# An antibody Fv against the helical face of an LXG domain

The surface this antibody covers is built from helices near the two ends of an LXG domain-containing protein from Secundilactobacillus. Acidic side chains lie beside a nonpolar stretch rich in methionine.

Target sequence: MKPNNMASYLPVLTQIIENTDKTGGEMNADFEQLRQAIDQDQVAGLGTETLTTIKATFQKGTDTYTQNLNQLQQASVPVRILGKHKQLVSAYRNYAEACQAMVNAIDPEQQTVDVEAFDTSEHEQENMMEKVTNAAQRIMATVM

Starting Fv: VH: EVKLLESGPGLVQPSQTLSLTCTVSGFRLSYVGISWVRQPPGKGLEWIAAISNDGDTEYNSALKSRLSINRDTSKSQVFLKMNSLQTEDTAIYFCTRSVLFMGLKYWGPGTMVTVSS VL: DIQMTQSPPSLSASLGDKVTITCQASQDVVFYLAWYQQKPGKAPRQLIRYTSELSLGTPSRFSGSGSGRDFSFSISNVASEDIASYYCLQYREGFTFGAGTKLEIK

Modelled complex:
Amino acid sequence: MKPNNMASYLPVLTQIIENTDKTGGEMNADFEQLRQAIDQDQVAGLGTETLTTIKATFQKGTDTYTQNLNQLQQASVPVRILGKHKQLVSAYRNYAEACQAMVNAIDPEQQTVDVEAFDTSEHEQENMMEKVTNAAQRIMATVM
Amino acid sequence: EVKLLESGPGLVQPSQTLSLTCTVSGFRLSYVGISWVRQPPGKGLEWIAAISNDGDTEYNSALKSRLSINRDTSKSQVFLKMNSLQTEDTAIYFCTRSVLFMGLKYWGPGTMVTVSS
Amino acid sequence: DIQMTQSPPSLSASLGDKVTITCQASQDVVFYLAWYQQKPGKAPRQLIRYTSELSLGTPSRFSGSGSGRDFSFSISNVASEDIASYYCLQYREGFTFGAGTKLEIK
Repeated sequence: MKPNNMASYLPVLTQIIENTDKTGGEMNADFEQLRQAIDQDQVAGLGTETLTTIKATFQKGTDTYTQNLNQLQQASVPVRILGKHKQLVSAYRNYAEACQAMVNAIDPEQQTVDVEAFDTSEHEQENMMEKVTNAAQRIMATVM
Repeated sequence: EVKLLESGPGLVQPSQTLSLTCTVSGFRLSYVGISWVRQPPGKGLEWIAAISNDGDTEYNSALKSRLSINRDTSKSQVFLKMNSLQTEDTAIYFCTRSVLFMGLKYWGPGTMVTVSS
Repeated sequence: DIQMTQSPPSLSASLGDKVTITCQASQDVVFYLAWYQQKPGKAPRQLIRYTSELSLGTPSRFSGSGSGRDFSFSISNVASEDIASYYCLQYREGFTFGAGTKLEIK
């Protein structure tokens, strides 16, 4: 089999999708804790140590998403899906960037969150995850 | 951590409407689809309904006339209604989450529904 | 609607045996076929997705193969913890489970 055929590409795609989902699940408890504090105007009440831990959790997840992006960019891509793959890479890059923006919105030293940046990042993550999903589905529909 | 939890009435009477709720955490409903699957005692698994990440619905053709699936993404909840219950609708009802290309990966523990006069 | 025919409905095996379960789809499902294990009183657990890919945490003695309409699931070196019911699921169009296979140990 040629190294850039669909049989070699599909495991890369499916493993990145599963890893993305797993990584989101690992961060969700910290996200819900911070989201609740933001909604109740009680971010400072969490304290510096808690905010530092949450920011570190989000940074670790974002680093995983960045590694997934690098793997997508380096994948051997069959010619017939090259355009769809580029759409996937673009959506995934935007997702990872939105995740980094959420990390950057958290300031444990000042015990604050830039709420506008946090909310914008949250909405952009949702929009980009939808685009990642749709691009992946289009790739799989072509294989079928 | 992905979690799903079903809640429902337990015991209902024939001809009544079943209302089930699936409360989810560890993911956003706008990203993924949720399905309902039931299992009559001692019998196999039967998929009955799904709602996709964009809100589109799909139903088991044999049950479609009696089913409605909806969601409230702000509350992280998915709702199943089944009209005109019969004793044959007695089952454990599971909510389950699909992952793209991977089928129904995450499952709740299920809730027992007994339809008895 | 896609129908799934799963065989056999029950199996009896000795420890260390290899067992095989089959599913046949009424229509082409390409590779969109998963296998589930269910123990009494528990939710199903996915063992295999996309015909042959082991789900995270699935022991390597489980395997799946096939394509199109004909699929097989095997357990090599059957162990006592494998006592369960097993189901295939097609997920190309909607979701359809096979009727299930109950595995017992002699």

Binder residues carry H: or L: for the heavy or light chain, target residues have no prefix, and numbering is sequential along each chain. All structures and outcomes here are computed predictions, plausible but untested by experiment. Each variant is compared with the working design, the best so far.

## CDR-H1 and the light-chain flank

Problem: H:Tyr31 rests against Gln125, Glu126 and Met129, hydrogen bonding to the backbone of the first two. Would skipping H:Tyr31Asp mean missing a better binder?

Solution: No, predicted binding declines. The variant has no reliable pose, but aspartate probably sacrifices the ring's packing while bringing negative charge near Glu126.

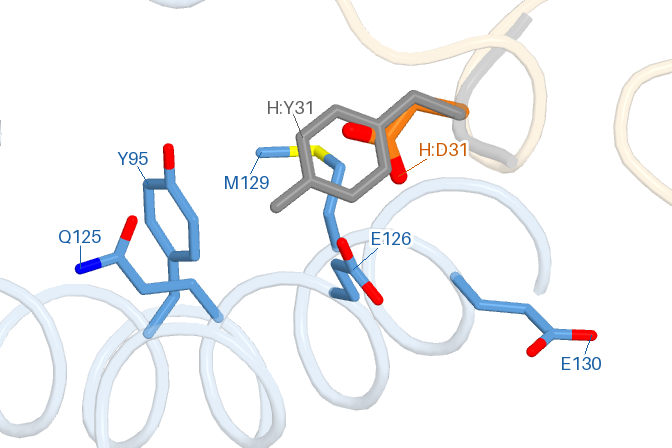
H:Tyr31Asp laid onto the earlier pose, with the old side chain gray, the new one orange, and target residues including Gln125, Glu126 and Met129 blue. The close-ups each come from a single predicted structure, whose polar contacts are dashed; the description keeps to bonds found in a majority of the models.

Problem: L:Ser52 has no stable contact with the target. Gain, loss or no change from L:Ser52Asn?

Solution: No change is predicted. Asparagine finds no partner either, and serine stays.

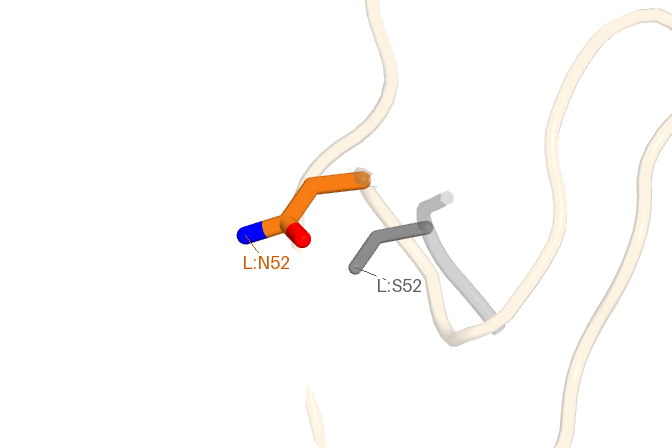
L:Ser52Asn, with no target residue close enough to draw.

Problem: L:Arg49Lys alters a framework residue that forms a salt bridge with Glu18. If built, would it beat the working design?

Solution: Probably not; they are modelled as about even. Lysine keeps the bridge, suggesting that either positive side chain serves. Arginine stays.

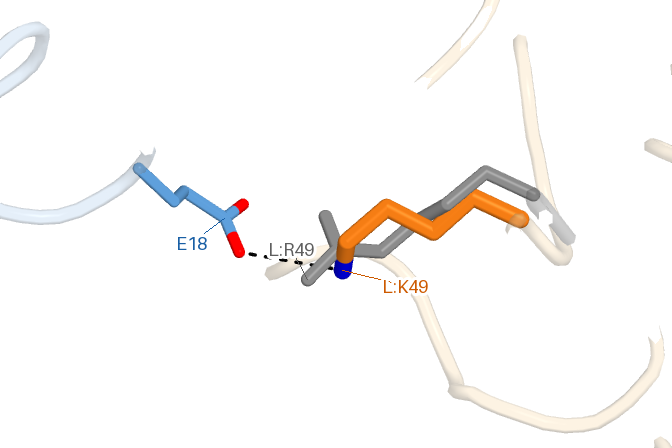
L:Arg49Lys beside Glu18.

## CDR-H3 and CDR-L1

Problem: H:Val99 only grazes Ile17 and Asp21. Is H:Val99Pro worth synthesizing for tighter binding?

Solution: Probably not; predicted binding is unchanged, so valine stays. Proline packs against Asp21 and L:Tyr50 reaches Thr14, but H:Phe101 loses Leu13 and H:Met102 loses Thr14. These shifts may cancel.

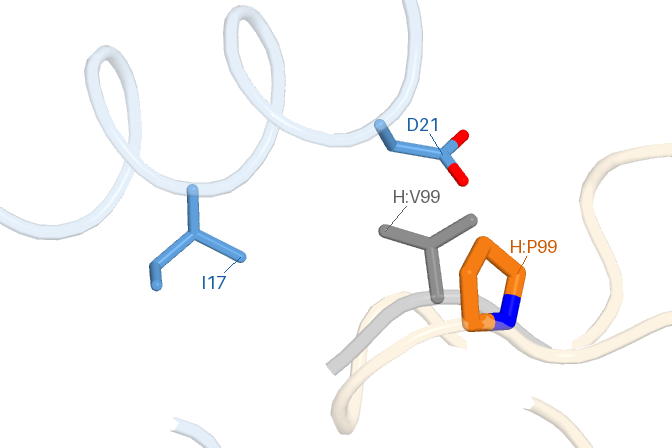
H:Val99Pro beside Ile17 and Asp21.

Problem: L:Tyr32 lies against Met140 and Met144. Would L:Tyr32Glu make the binder better?

Solution: Probably, yes, and it enters the working design. Glutamate makes no stable contact, while H:Phe101 gains Gln137 and H:Arg28 loses a hydrogen bond to Gln125. The contacts do not readily explain the gain.

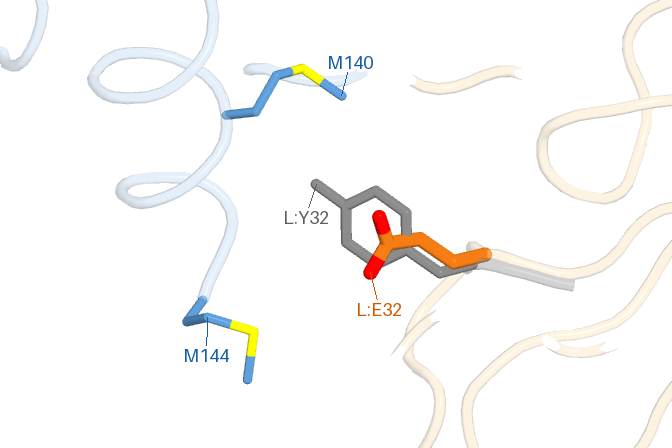
L:Tyr32Glu with Met140 and Met144.

## Polar contacts along the helices

Problem: H:Arg28 now only brushes Phe31, Glu122, Gln125 and Glu126, and L:Ser55 has no lasting contact. I'm tempted to drop H:Arg28Lys + L:Ser55Pro. Would I miss a better binder?

Solution: No, drop it; predicted binding falls. Lysine forms salt bridges with Glu122 and Glu126, and proline skims Glu18, so the contacts leave the loss unexplained. Neither change can be blamed individually from this pair.

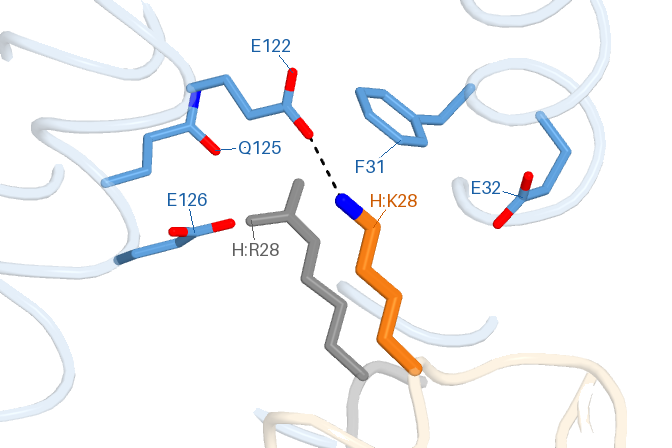
H:Arg28Lys among Phe31, Glu32, Glu122, Gln125 and Glu126.

Problem: H:Tyr106 hydrogen bonds to Asp21. Gain, loss or no change from H:Tyr106His?

Solution: A predicted loss. Histidine hardly reaches Asp21, probably because it is too short to stand in for the tyrosine hydroxyl. Extra packing of H:Lys105 against Glu18 does not make up the difference.

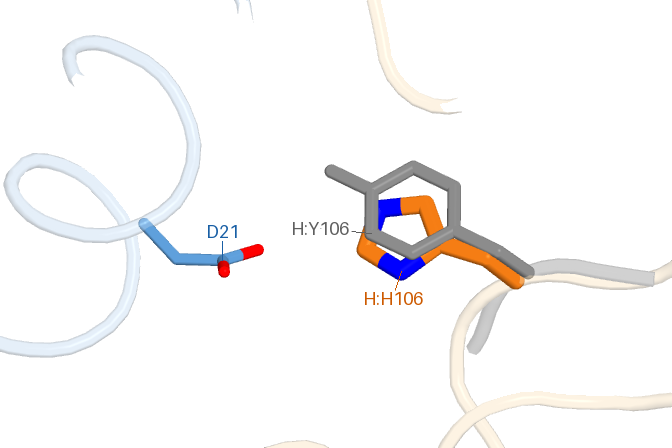
H:Tyr106His beside Asp21.

Problem: L:Glu53 hydrogen bonds to Thr14. Assuming L:Glu53Gln were built, would it outdo the working design?

Solution: Most likely, yes, and it is carried forward. Glutamine keeps the hydrogen bond and also packs against Thr14. A neutral amide may suit this acidic face better than another carboxylate.

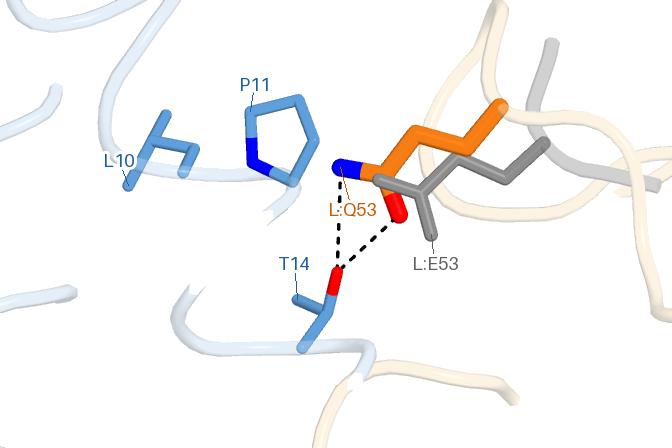
L:Glu53Gln with Leu10, Pro11 and Thr14.

Problem: H:Val32 makes no consistent target contact. Is H:Val32Tyr worth making if my goal is tighter binding?

Solution: No, it is predicted to bind far worse. No dependable pose emerges, so the reason is a guess: the large ring may crowd neighbouring loops.

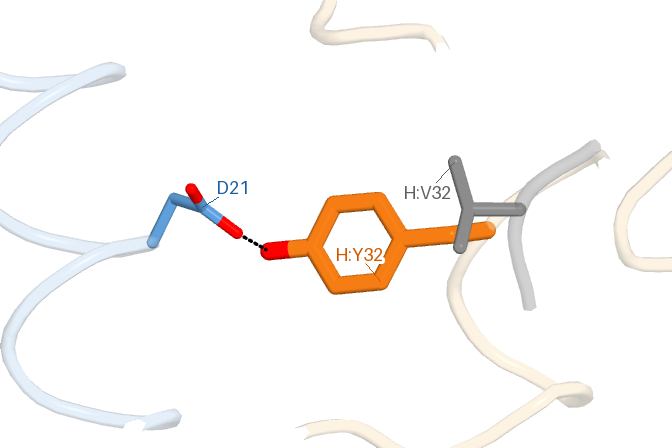
H:Val32Tyr near Asp21.

## CDR-H3 and the loops around it

Problem: H:Met102 packs against Glu18, while L:Ser55 has no regular partner. Would H:Met102Ile + L:Ser55Pro improve the binder?

Solution: Probably, yes, and both changes are kept. Isoleucine still rests on Glu18, and proline makes no stable contact. Less flexible residues might steady their loops, but the credit cannot be divided between them.

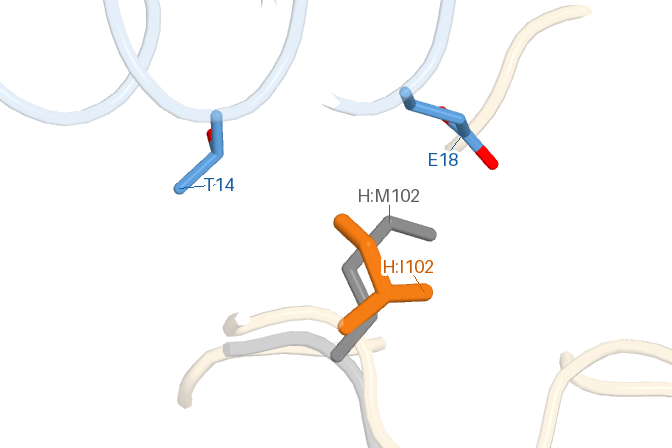
H:Met102Ile beside Thr14 and Glu18.

Problem: H:Glu58 has no lasting target contact, and L:Val30 leans on Met144. Would leaving out H:Glu58Tyr + L:Val30Asn cost me a better binder?

Solution: Yes, keep both; predicted binding improves. Asparagine still meets Met144, and tyrosine finds no partner, so the contacts offer no explanation. Shedding a negative charge could help, though neither change is tested alone.

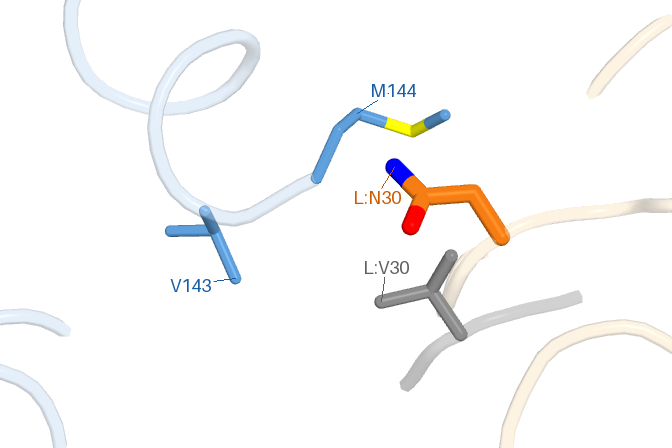
L:Val30Asn with Val143 and Met144.

Problem: In the working design, H:Arg28 now forms salt bridges with Glu32 and Glu122. Gain, loss or no change from H:Arg28Lys alone?

Solution: A large predicted loss. Lysine only grazes those glutamates, and H:Leu100 loses Thr133, although H:Gly26 gains a backbone hydrogen bond to Asn28. The earlier lysine variant falls short even with salt bridges, so arginine's reach and broad guanidinium group may matter beyond its charge.

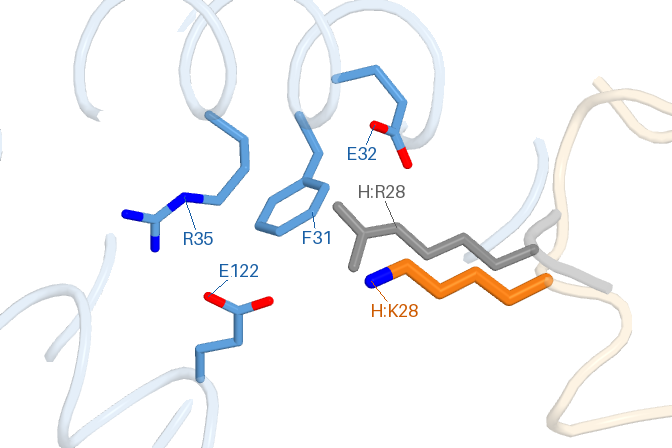
H:Arg28Lys among Phe31, Glu32, Arg35 and Glu122.

Problem: H:Gly103 sits in CDR-H3 without a stable target contact. If H:Gly103Pro were built, would it beat the working design?

Solution: Most likely, yes, and it is adopted. Proline has no partner itself, but H:Leu100 gains Ile17, H:Phe101 gains Leu13 and H:Ile102 gains Thr14. Packing is lost between H:Tyr31 and Glu126, H:Phe101 and Gln137, and L:Gln53 and Thr14. Proline plausibly holds the loop in a shape that fits the N-terminal helix.

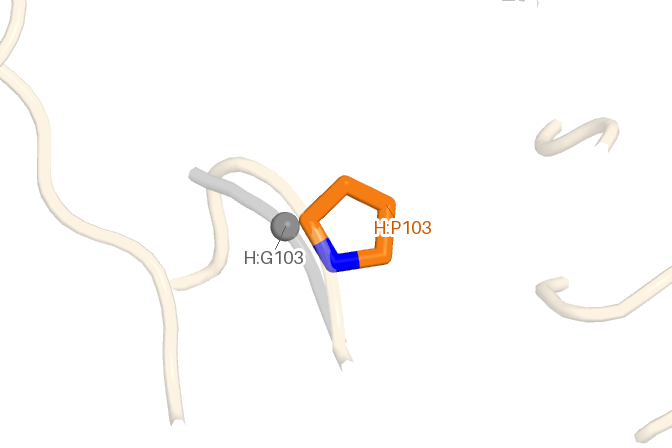
H:Gly103Pro, with no target residue near enough to show.

## Glu32, Glu18 and the methionine patch

Problem: H:Arg28 forms a salt bridge with Glu32, as L:Arg49 does with Glu18. Is H:Arg28Ile + L:Arg49Asn worth synthesizing?

Solution: No, expected binding is far worse, and the pose is uncertain. Removing two positive partners of target glutamates is the likely cause, though their shares cannot be separated here.

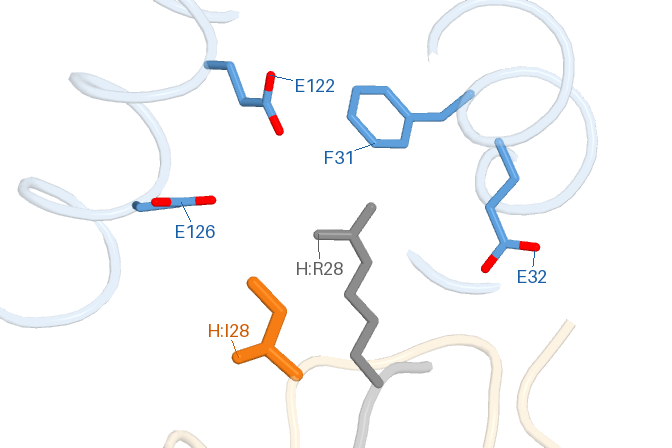
H:Arg28Ile with Phe31, Glu32, Glu122 and Glu126.

Problem: H:Ile102 nestles against Thr14 and Glu18. Would H:Ile102Pro make the binder better?

Solution: Probably not; it looks far worse. Proline keeps only a faint touch on Glu18. CDR-H1 gains some packing, but H:Val99 loses Asp21 and L:Tyr50 loses Met144. Unlike methionine or isoleucine, proline may both lack the reach and distort the loop.

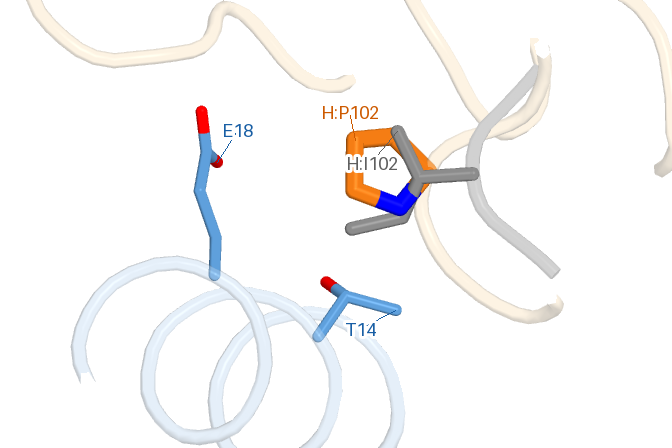
H:Ile102Pro beside Thr14 and Glu18.

Problem: L:Tyr50 covers Met140 and Met144. If I drop L:Tyr50Asp from the panel, do I miss a better binder?

Solution: No, predicted binding falls steeply. The variant cannot be placed with confidence, but a small, charged side chain is presumably a poor substitute for a ring against methionines.

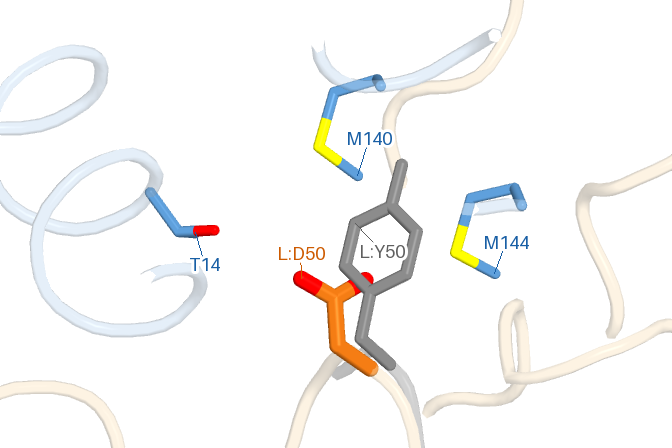
L:Tyr50Asp laid onto the earlier pose, with Thr14, Met140 and Met144.

Problem: L:Arg49 still holds its salt bridge with Glu18. Gain, loss or no change from L:Arg49Leu?

Solution: A large predicted loss. Leucine packs against Thr14 instead, and H:Phe101 loses Ala136. New light-chain contacts with Leu10 and a backbone hydrogen bond from L:Leu56 to Glu18 do not compensate. Since lysine is tolerated here, positive charge is probably what counts.

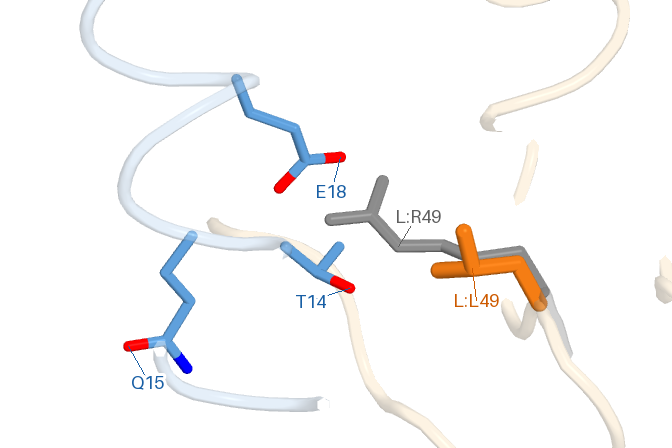
L:Arg49Leu with Thr14, Gln15 and Glu18.

## The whole interface

The best design overall carries H:Glu58Tyr + H:Met102Ile + H:Gly103Pro + L:Val30Asn + L:Tyr32Glu + L:Glu53Gln + L:Ser55Pro. It is predicted to be far better than the starting Fv, and its interface is modelled with confidence.

Final Fv: VH: EVKLLESGPGLVQPSQTLSLTCTVSGFRLSYVGISWVRQPPGKGLEWIAAISNDGDTYYNSALKSRLSINRDTSKSQVFLKMNSLQTEDTAIYFCTRSVLFIPLKYWGPGTMVTVSS VL: DIQMTQSPPSLSASLGDKVTITCQASQDVNFELAWYQQKPGKAPRQLIRYTSQLPLGTPSRFSGSGSGRDFSFSISNVASEDIASYYCLQYREGFTFGAGTKLEIK

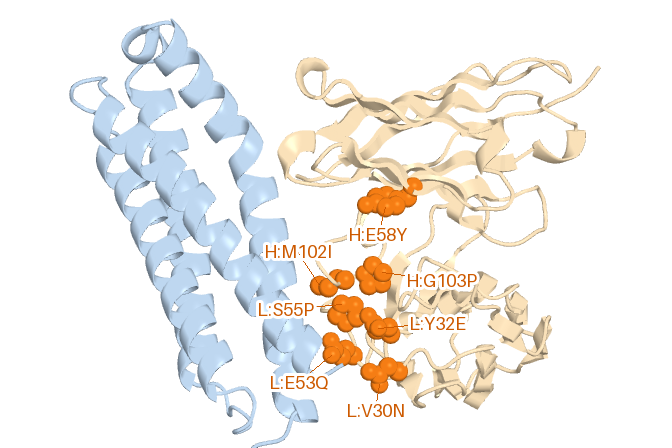
The final complex, with the target pale blue, the binder pale orange and the changed side chains as orange spheres.

## What this target wants

The predictions favor a nonpolar CDR-H3 tip. H:Leu100 and H:Phe101 together span Leu13, Thr14 and Ile17 on one helix and Thr133, Ala136, Gln137 and Met140 on the other. H:Ile102 covers Thr14 and Glu18, and H:Pro103 seems to brace the loop. Beside it, the aromatic L:Tyr50 suits Met140 and Met144, while L:Phe31 and L:Glu32 also meet Met144 in the final model.

Around that core, the models favor positive or hydrogen-bonding partners for the target's acids: arginine at H:28 for Glu32, arginine or lysine at L:49 for Glu18, and tyrosine at H:106 for Asp21. H:Arg97 and H:Lys105 also bridge to Asp21 and Glu18, though neither is varied. Tyrosine at H:31 suits Glu126, and neutral glutamine at L:53 suits Thr14.

The predictions argue against aspartate in place of H:Tyr31 or L:Tyr50, shorter side chains at H:28 or H:106, a neutral residue at L:49, a bulky ring at H:32 and proline at H:102.